Side-chain swaps in a nanobody designed against Regulator of G-protein signaling 8

The target was Regulator of G-protein signaling 8, with the sequence: MITTQKRHSMERRSRGQTEFSEENLEFWLACEEFKKIRSTTKLAAKAHRIFEEFIDVQAPREVNLDFQTREATRRNLEEPSPSCFDQAQGKIHSLMEKDSYPRFLRSKIYTDLLSQTQRRLS

The starting nanobody, numbered sequentially rather than by an antibody scheme, was: QVQLQESGGGLVQAGGSLRLSCAASGQTFGLALMGWFRQAPGKEREFVALIDIKEGTPYYADSVQGRFTISRDNAETTVYLQMNSLKPEDTAVYYCAAIPSFLLRAGLPFYYWGQGTQVTVSS

In silico complex, binder last:
């Protein structure tokens, strides 16, 4: 617990410099896995865990959401469904998918992935 | 958030041609790469071709270079694989794959996958 809170505090300061953050990415990925859950009981339990970990006020891995989105998501949890995080996930996706990422850095990341792909195939 | 739907597979004689299509729907803004992989029975899935959605730059596996052409439509939501001079060795299920920029930046492999379309090349 103490180590987790200290780590989140440090990452919160880093998050203030970019919209791409570990918490935002991990929330987005958790929502993707959430949508695969077929059991109604497990879906409801997971929804509450995601909300408590990422969305609630003072969540240990809080993502950057506006008040209205946070409250709409809280209301969705009264009757959890596969779509209960769709609005929040979409907003976090938009924060992470910014066109201002420098073109030369995008090119290098892309080139590295393609180089790894070509190496494995040759 | 993104769904991929392949089409255009089928049965064709060796030397023939087929054109595969992959339509992306959902939250498709920010897709960085789309491409094709294939899997023959009893084999591992292998890379075929990919294209940079924004720049249009294509890349090909050595085994299909010169025979296959990958392209995209102007809306950047559909990619095509034109397969010419088909060989029995090209027989496989062909899968469309895609990845958005933020997941590519995070070092993840291709994230979205279609259900596949069968291509069968008879001798």

All structures and effects on binding described here were computed, and are best read as plausible estimates rather than measurements.

The first design combined G30N and A32G in CDR1 with L104V in CDR3. G30 had grazed target E97, A32 had made no consistent contact, and L104 had rested against target I109 and L113. The binder bearing these swaps was predicted to outperform the starting nanobody and became the current lead. N30 brushed target H93 and E97, G32 stayed free, and V104 only skimmed its old partners. The pose shifted, bringing binder I99 against target L113 and binder P109 against target T117 and R120, which may explain the gain.

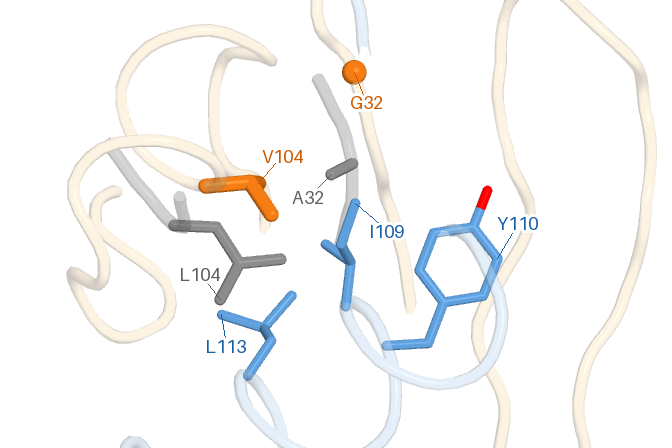
L104V and A32G near target I109, Y110 and L113, with old side chains in gray, new ones in orange and target residues in blue. Here and below, any dashes link polar atoms that lie close in one sampled model; the description keeps to bonds found in a majority of the models.

The next design made E55D in CDR2 and P109G and Y111L in CDR3. E55 had formed salt bridges with target R103 and R106, P109 had lain against target Q116, T117 and R120, and Y111 had touched target L29 and hydrogen-bonded to target E33. This variant was predicted to lose affinity. D55 kept both salt bridges, but G109 made only glancing contact and L111 disengaged, so the loss probably arose in CDR3.

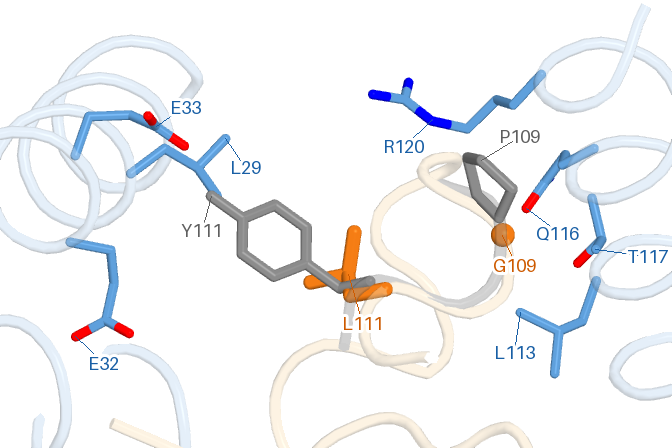
P109G and Y111L near target L29, E33, Q116, T117 and R120.

F29N, P109Y and F110H followed. F29 had leaned on target W28 and H93, P109 on target Q116, T117 and R120, and F110 on target L113 and T117. If these swaps went ahead, the current lead was expected to be much the better binder. No reliable complex emerged, perhaps because polar side chains had replaced two phenylalanines that covered nonpolar surface.

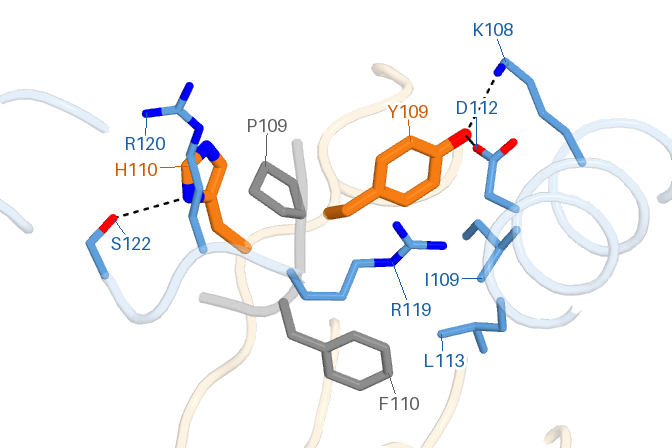
P109Y and F110H near target D112, L113, R119 and R120.

F29L was then paired with R105N. F29 had met target W28 and H93, while R105, in CDR3, had contacted target F20 and Y101 and formed a salt bridge with target D99. The binder bearing this pair was predicted to fall far below the current lead. Its position on the target was uncertain. Asparagine lacks arginine's reach and charge, although the loss of the ring at 29 may also have mattered.

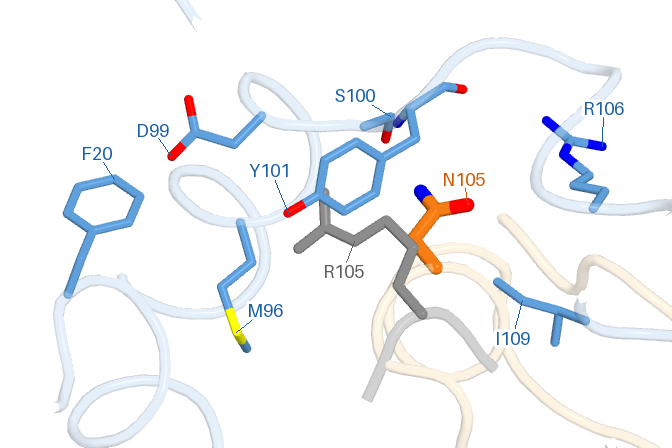
R105N near target F20, D99 and Y101.

Another design carried F29R, L50R and Y111I. F29 had touched target W28 and H93, L50 in CDR2 target Y110 and L114, and Y111 target L29 and E33. The variant was predicted to lose affinity. The pose moved, I111 met target W28, and neither arginine found a stable partner, suggesting that charge suited these largely nonpolar sites poorly.

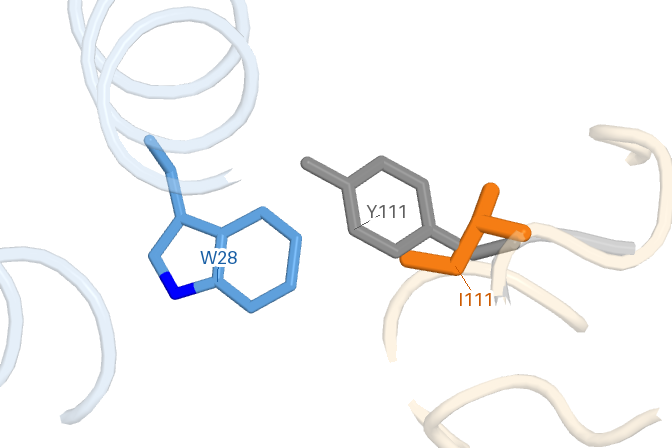
Y111I beside target W28, with the old binder superimposed on the new pose.

L33G, A106G and L108I came next. L33 had sat against target Y110, A106 had grazed target F20 and L25, and L108 had contacted target L29. With these swaps in place, the current lead was expected to remain the far stronger binder. The complex could not be placed with confidence. The two glycines may have removed packing and loosened their loops.

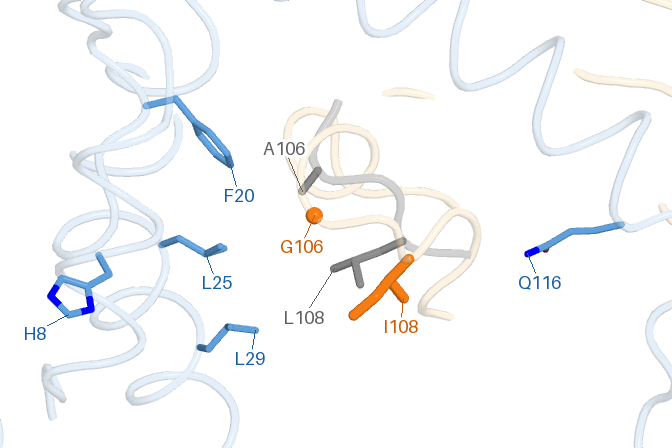
L108I and A106G near target F20, L25 and L29.

F102Y and R105Q both altered CDR3. F102 had nestled among target F20, L25, W28, H93, M96 and E97, and R105 had paired with target D99. The binder bearing them was predicted to underperform the current lead by a wide margin. No dependable binding mode appeared. Glutamine could not supply the salt bridge, and the added hydroxyl may have fitted poorly in the mostly hydrophobic pocket.

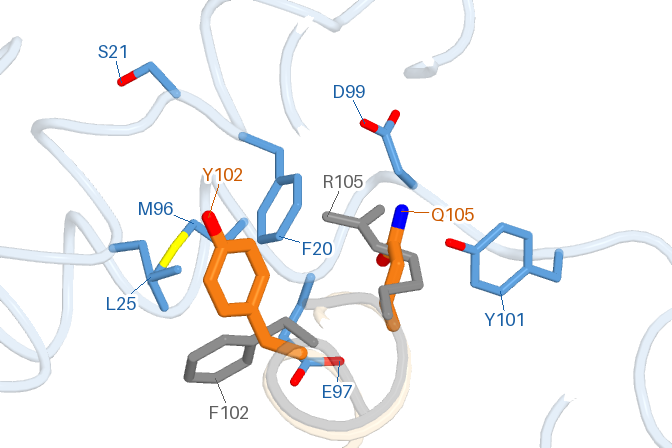
R105Q and F102Y near target F20, L25, M96 and D99, with the variant superimposed on the earlier design's pose.

The following design joined D52I and Y59V in CDR2 with L103Q. D52 had brushed target Y110, Y59 had rested on it, and L103 had lain against target W28. This variant was predicted to lose much of its affinity. Its placement was unresolved, plausibly because valine was too short and glutamine too polar to preserve the contacts with those rings.

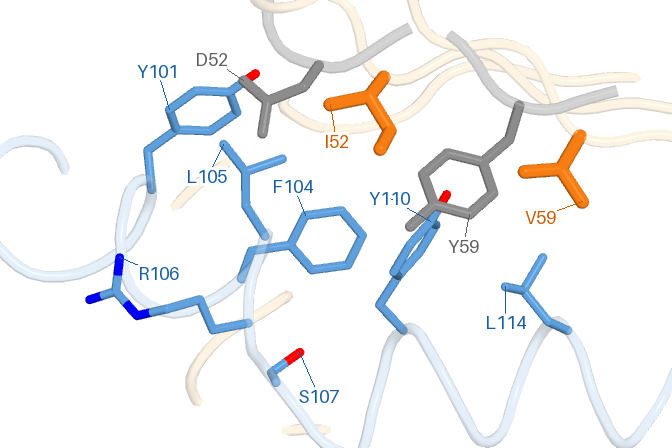
Y59V and D52I near target R106, Y110 and L114.

Y59W, F102M and V104I replaced side chains that had, respectively, touched target Y110, filled the pocket beside target W28 and M96, and skimmed target I109 and L113. If they were adopted, the current lead was expected to be the better binder by far. No credible pose was found. All three substitutes could pack against nonpolar surface, so shape may have been the difficulty.

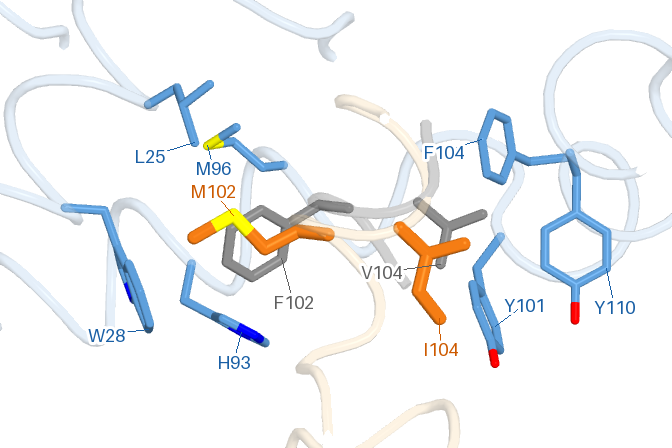
F102M and V104I near target L25, W28, H93 and M96.

L50E, F102V and R105W were tried together. L50 had contacted target Y110 and L114, F102 the pocket beside target W28, and R105 the acidic target D99. The binder bearing them was predicted to perform far worse than the current lead. It settled into no trustworthy pose. A charge at a nonpolar site, an underfilled pocket or the missing salt bridge could each have contributed.

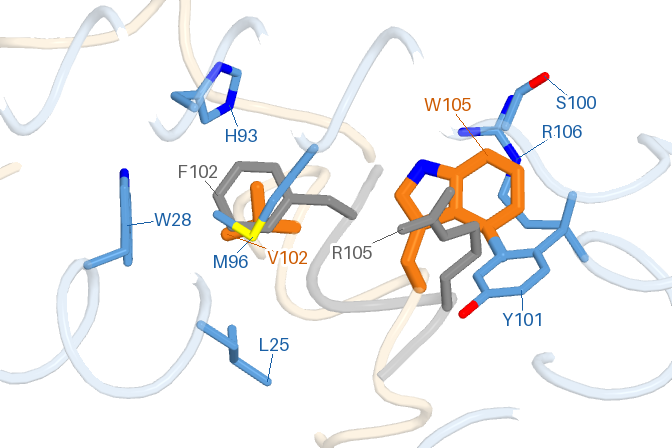
R105W and F102V near target W28, H93, M96 and Y101.

K54R in CDR2 was combined with P109G. K54 had lacked a consistent partner, and P109 had lain against target Q116, T117 and R120. The variant was predicted to gain affinity and became the current lead. R54 formed a salt bridge with target E97, and the G109 backbone hydrogen-bonded to target Q116. Arginine's longer reach may have helped, but its effect was not isolated.

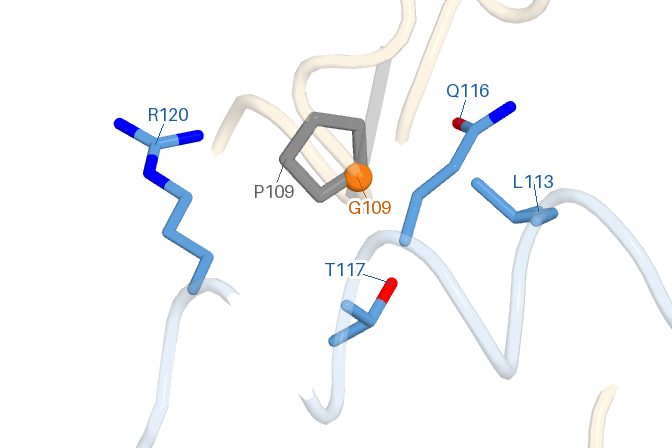
P109G near target L113, Q116, T117 and R120.

N30Y, L33A and Y111F were made in this new background. N30 had hydrogen-bonded to target E97, L33 had touched target Y110, and Y111 had contacted target L29 and E32 while hydrogen-bonding to target E33. If these swaps went ahead, the current lead was expected to bind much better. The arrangement of the complex was uncertain. Phenylalanine lacks the hydroxyl that probably engaged target E33, and alanine offered less packing surface.

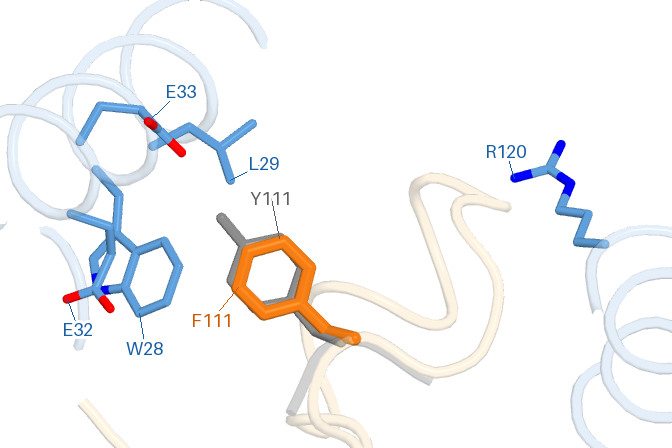
Y111F near target W28, L29, E32 and E33.

T28L in CDR1 was next paired with E55D. T28 had grazed target K35 and D86, and E55 had bridged to target R103 and R106. The binder bearing the pair was predicted to underperform the current lead. In a shifted pose, L28 had no lasting contact and D55 merely brushed target Y101. The lost salt bridges were a likely cause, although aspartate had kept them in an earlier background.

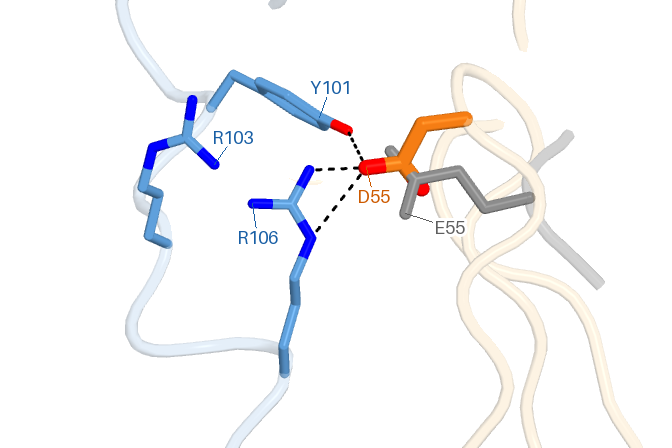
E55D near target Y101, R103 and R106.

Another design made E55I and V104L. E55 had paired with target R103 and R106, and V104 had contacted target I109, L113 and, through its backbone, Q116. This variant was predicted to lose affinity sharply. The binder moved, placing I55 on target Y101 and L104 on target F104, while binder F29 left target W28 and H93. Losing the acid and enlarging residue 104 may together have dislodged it.

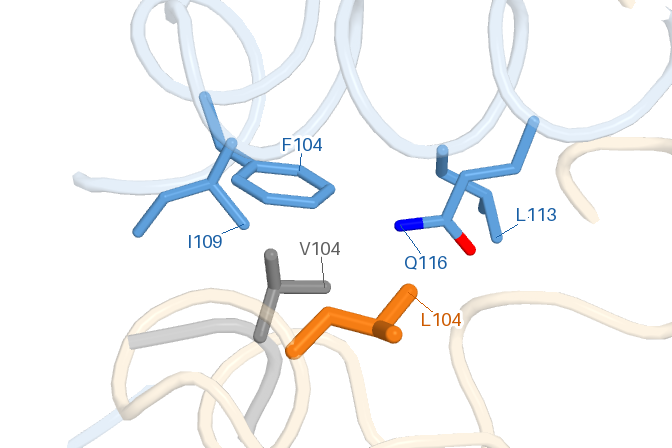
V104L near target F104, I109, L113 and Q116.

Y59V, I99T and F102L each shortened a side chain. Y59 had touched target Y110 and L114, I99 target L113, and F102 target L25, W28, H93 and M96. With these swaps, the current lead was expected to remain the better binder. The pose changed, V59 and T99 disengaged, and L102 retained only target H93 and M96, suggesting that the smaller residues covered too little surface.

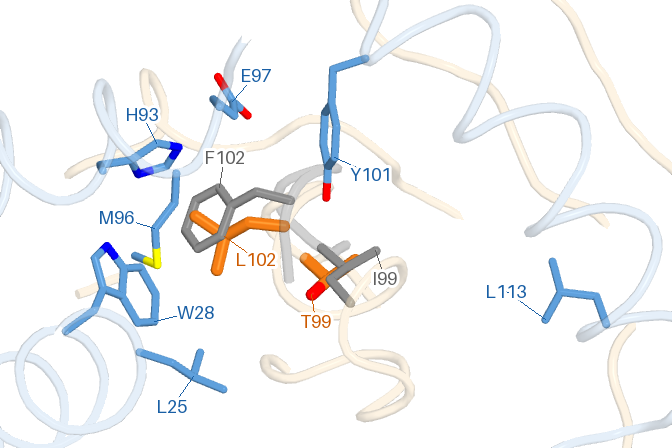
F102L and I99T near target L25, W28, H93, M96 and L113.

T28L and E55D were then combined with G109P. T28 had skimmed target K35 and D86, E55 had bridged to target R103 and R106, and the G109 backbone had bonded to target Q116. The binder bearing all three was predicted to outperform the current lead and took its place. In a shifted pose, L28 was free, D55 paired with target R106, and P109 grazed target Q116 and R119. Because T28L and E55D had fared worse without it, the proline made the difference in this background. Its slight contacts did not explain why, though it may have stiffened CDR3 favorably.

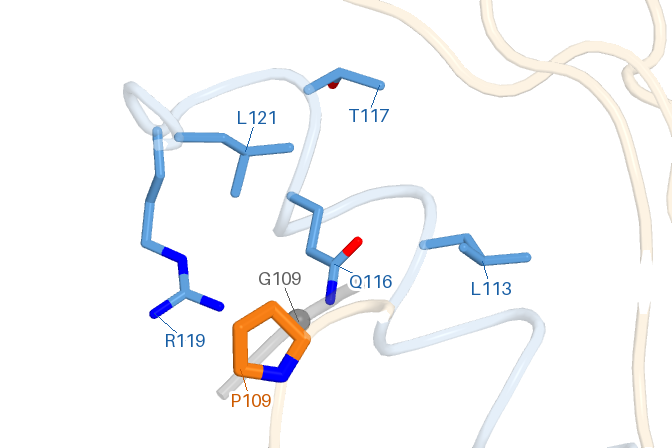
G109P near target L113, Q116, T117 and R119.

F29Y, P100E and S101N followed. F29 had rested against target W28, Q89, G90 and H93, P100 had touched target H93, and S101 had made a backbone hydrogen bond with target E97. The variant was predicted to suffer a large loss of affinity. No convincing complex formed. E100 may have been repelled by nearby target E97, and the hydroxyl at 29 may have crowded the target helix.

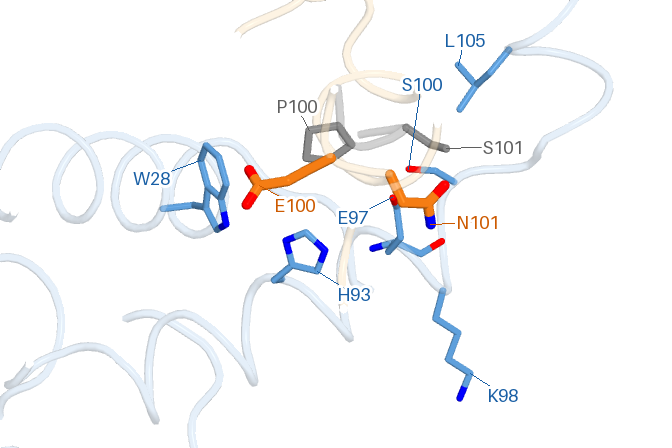
S101N and P100E near target W28, H93 and E97, with the variant superimposed on the earlier design's pose.

The best design overall carried T28L, G30N, A32G, K54R, E55D and L104V, with P109 restored. It was predicted to bind far better than the starting nanobody, with moderate confidence in the modelled interface. Its sequence was: QVQLQESGGGLVQAGGSLRLSCAASGQLFNLGLMGWFRQAPGKEREFVALIDIRDGTPYYADSVQGRFTISRDNAETTVYLQMNSLKPEDTAVYYCAAIPSFLVRAGLPFYYWGQGTQVTVSS

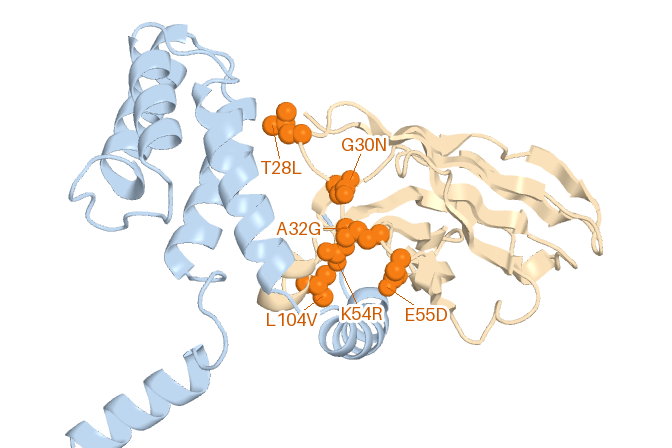
The final complex, with the target in pale blue, the binder in pale orange and side chains that differ from the start as orange spheres.

Because swaps were always made in groups, the preferences at individual positions remained inferences. The predictions favored a phenylalanine at binder position 102, filling the pocket of target F20, L25, W28, H93 and M96, with binder F29, L103 and Y111 adding nonpolar surface around target W28. They favored a long, positive side chain at binder 105 to meet target D99, and an acid at binder 55, which joined binder D52 and Y59 around target R106. Hydrophobic side chains suited the neighboring helix, with binder L33 and V104 on target I109 and binder F37, F47 and F110 on target L113. Proline or glycine could serve at binder 109, depending on the background. The predictions argued against replacing binder F29, F102, R105 or Y111, putting a charge at binder 50, or shrinking binder L33 or Y59, since every design that did so was expected to bind less well.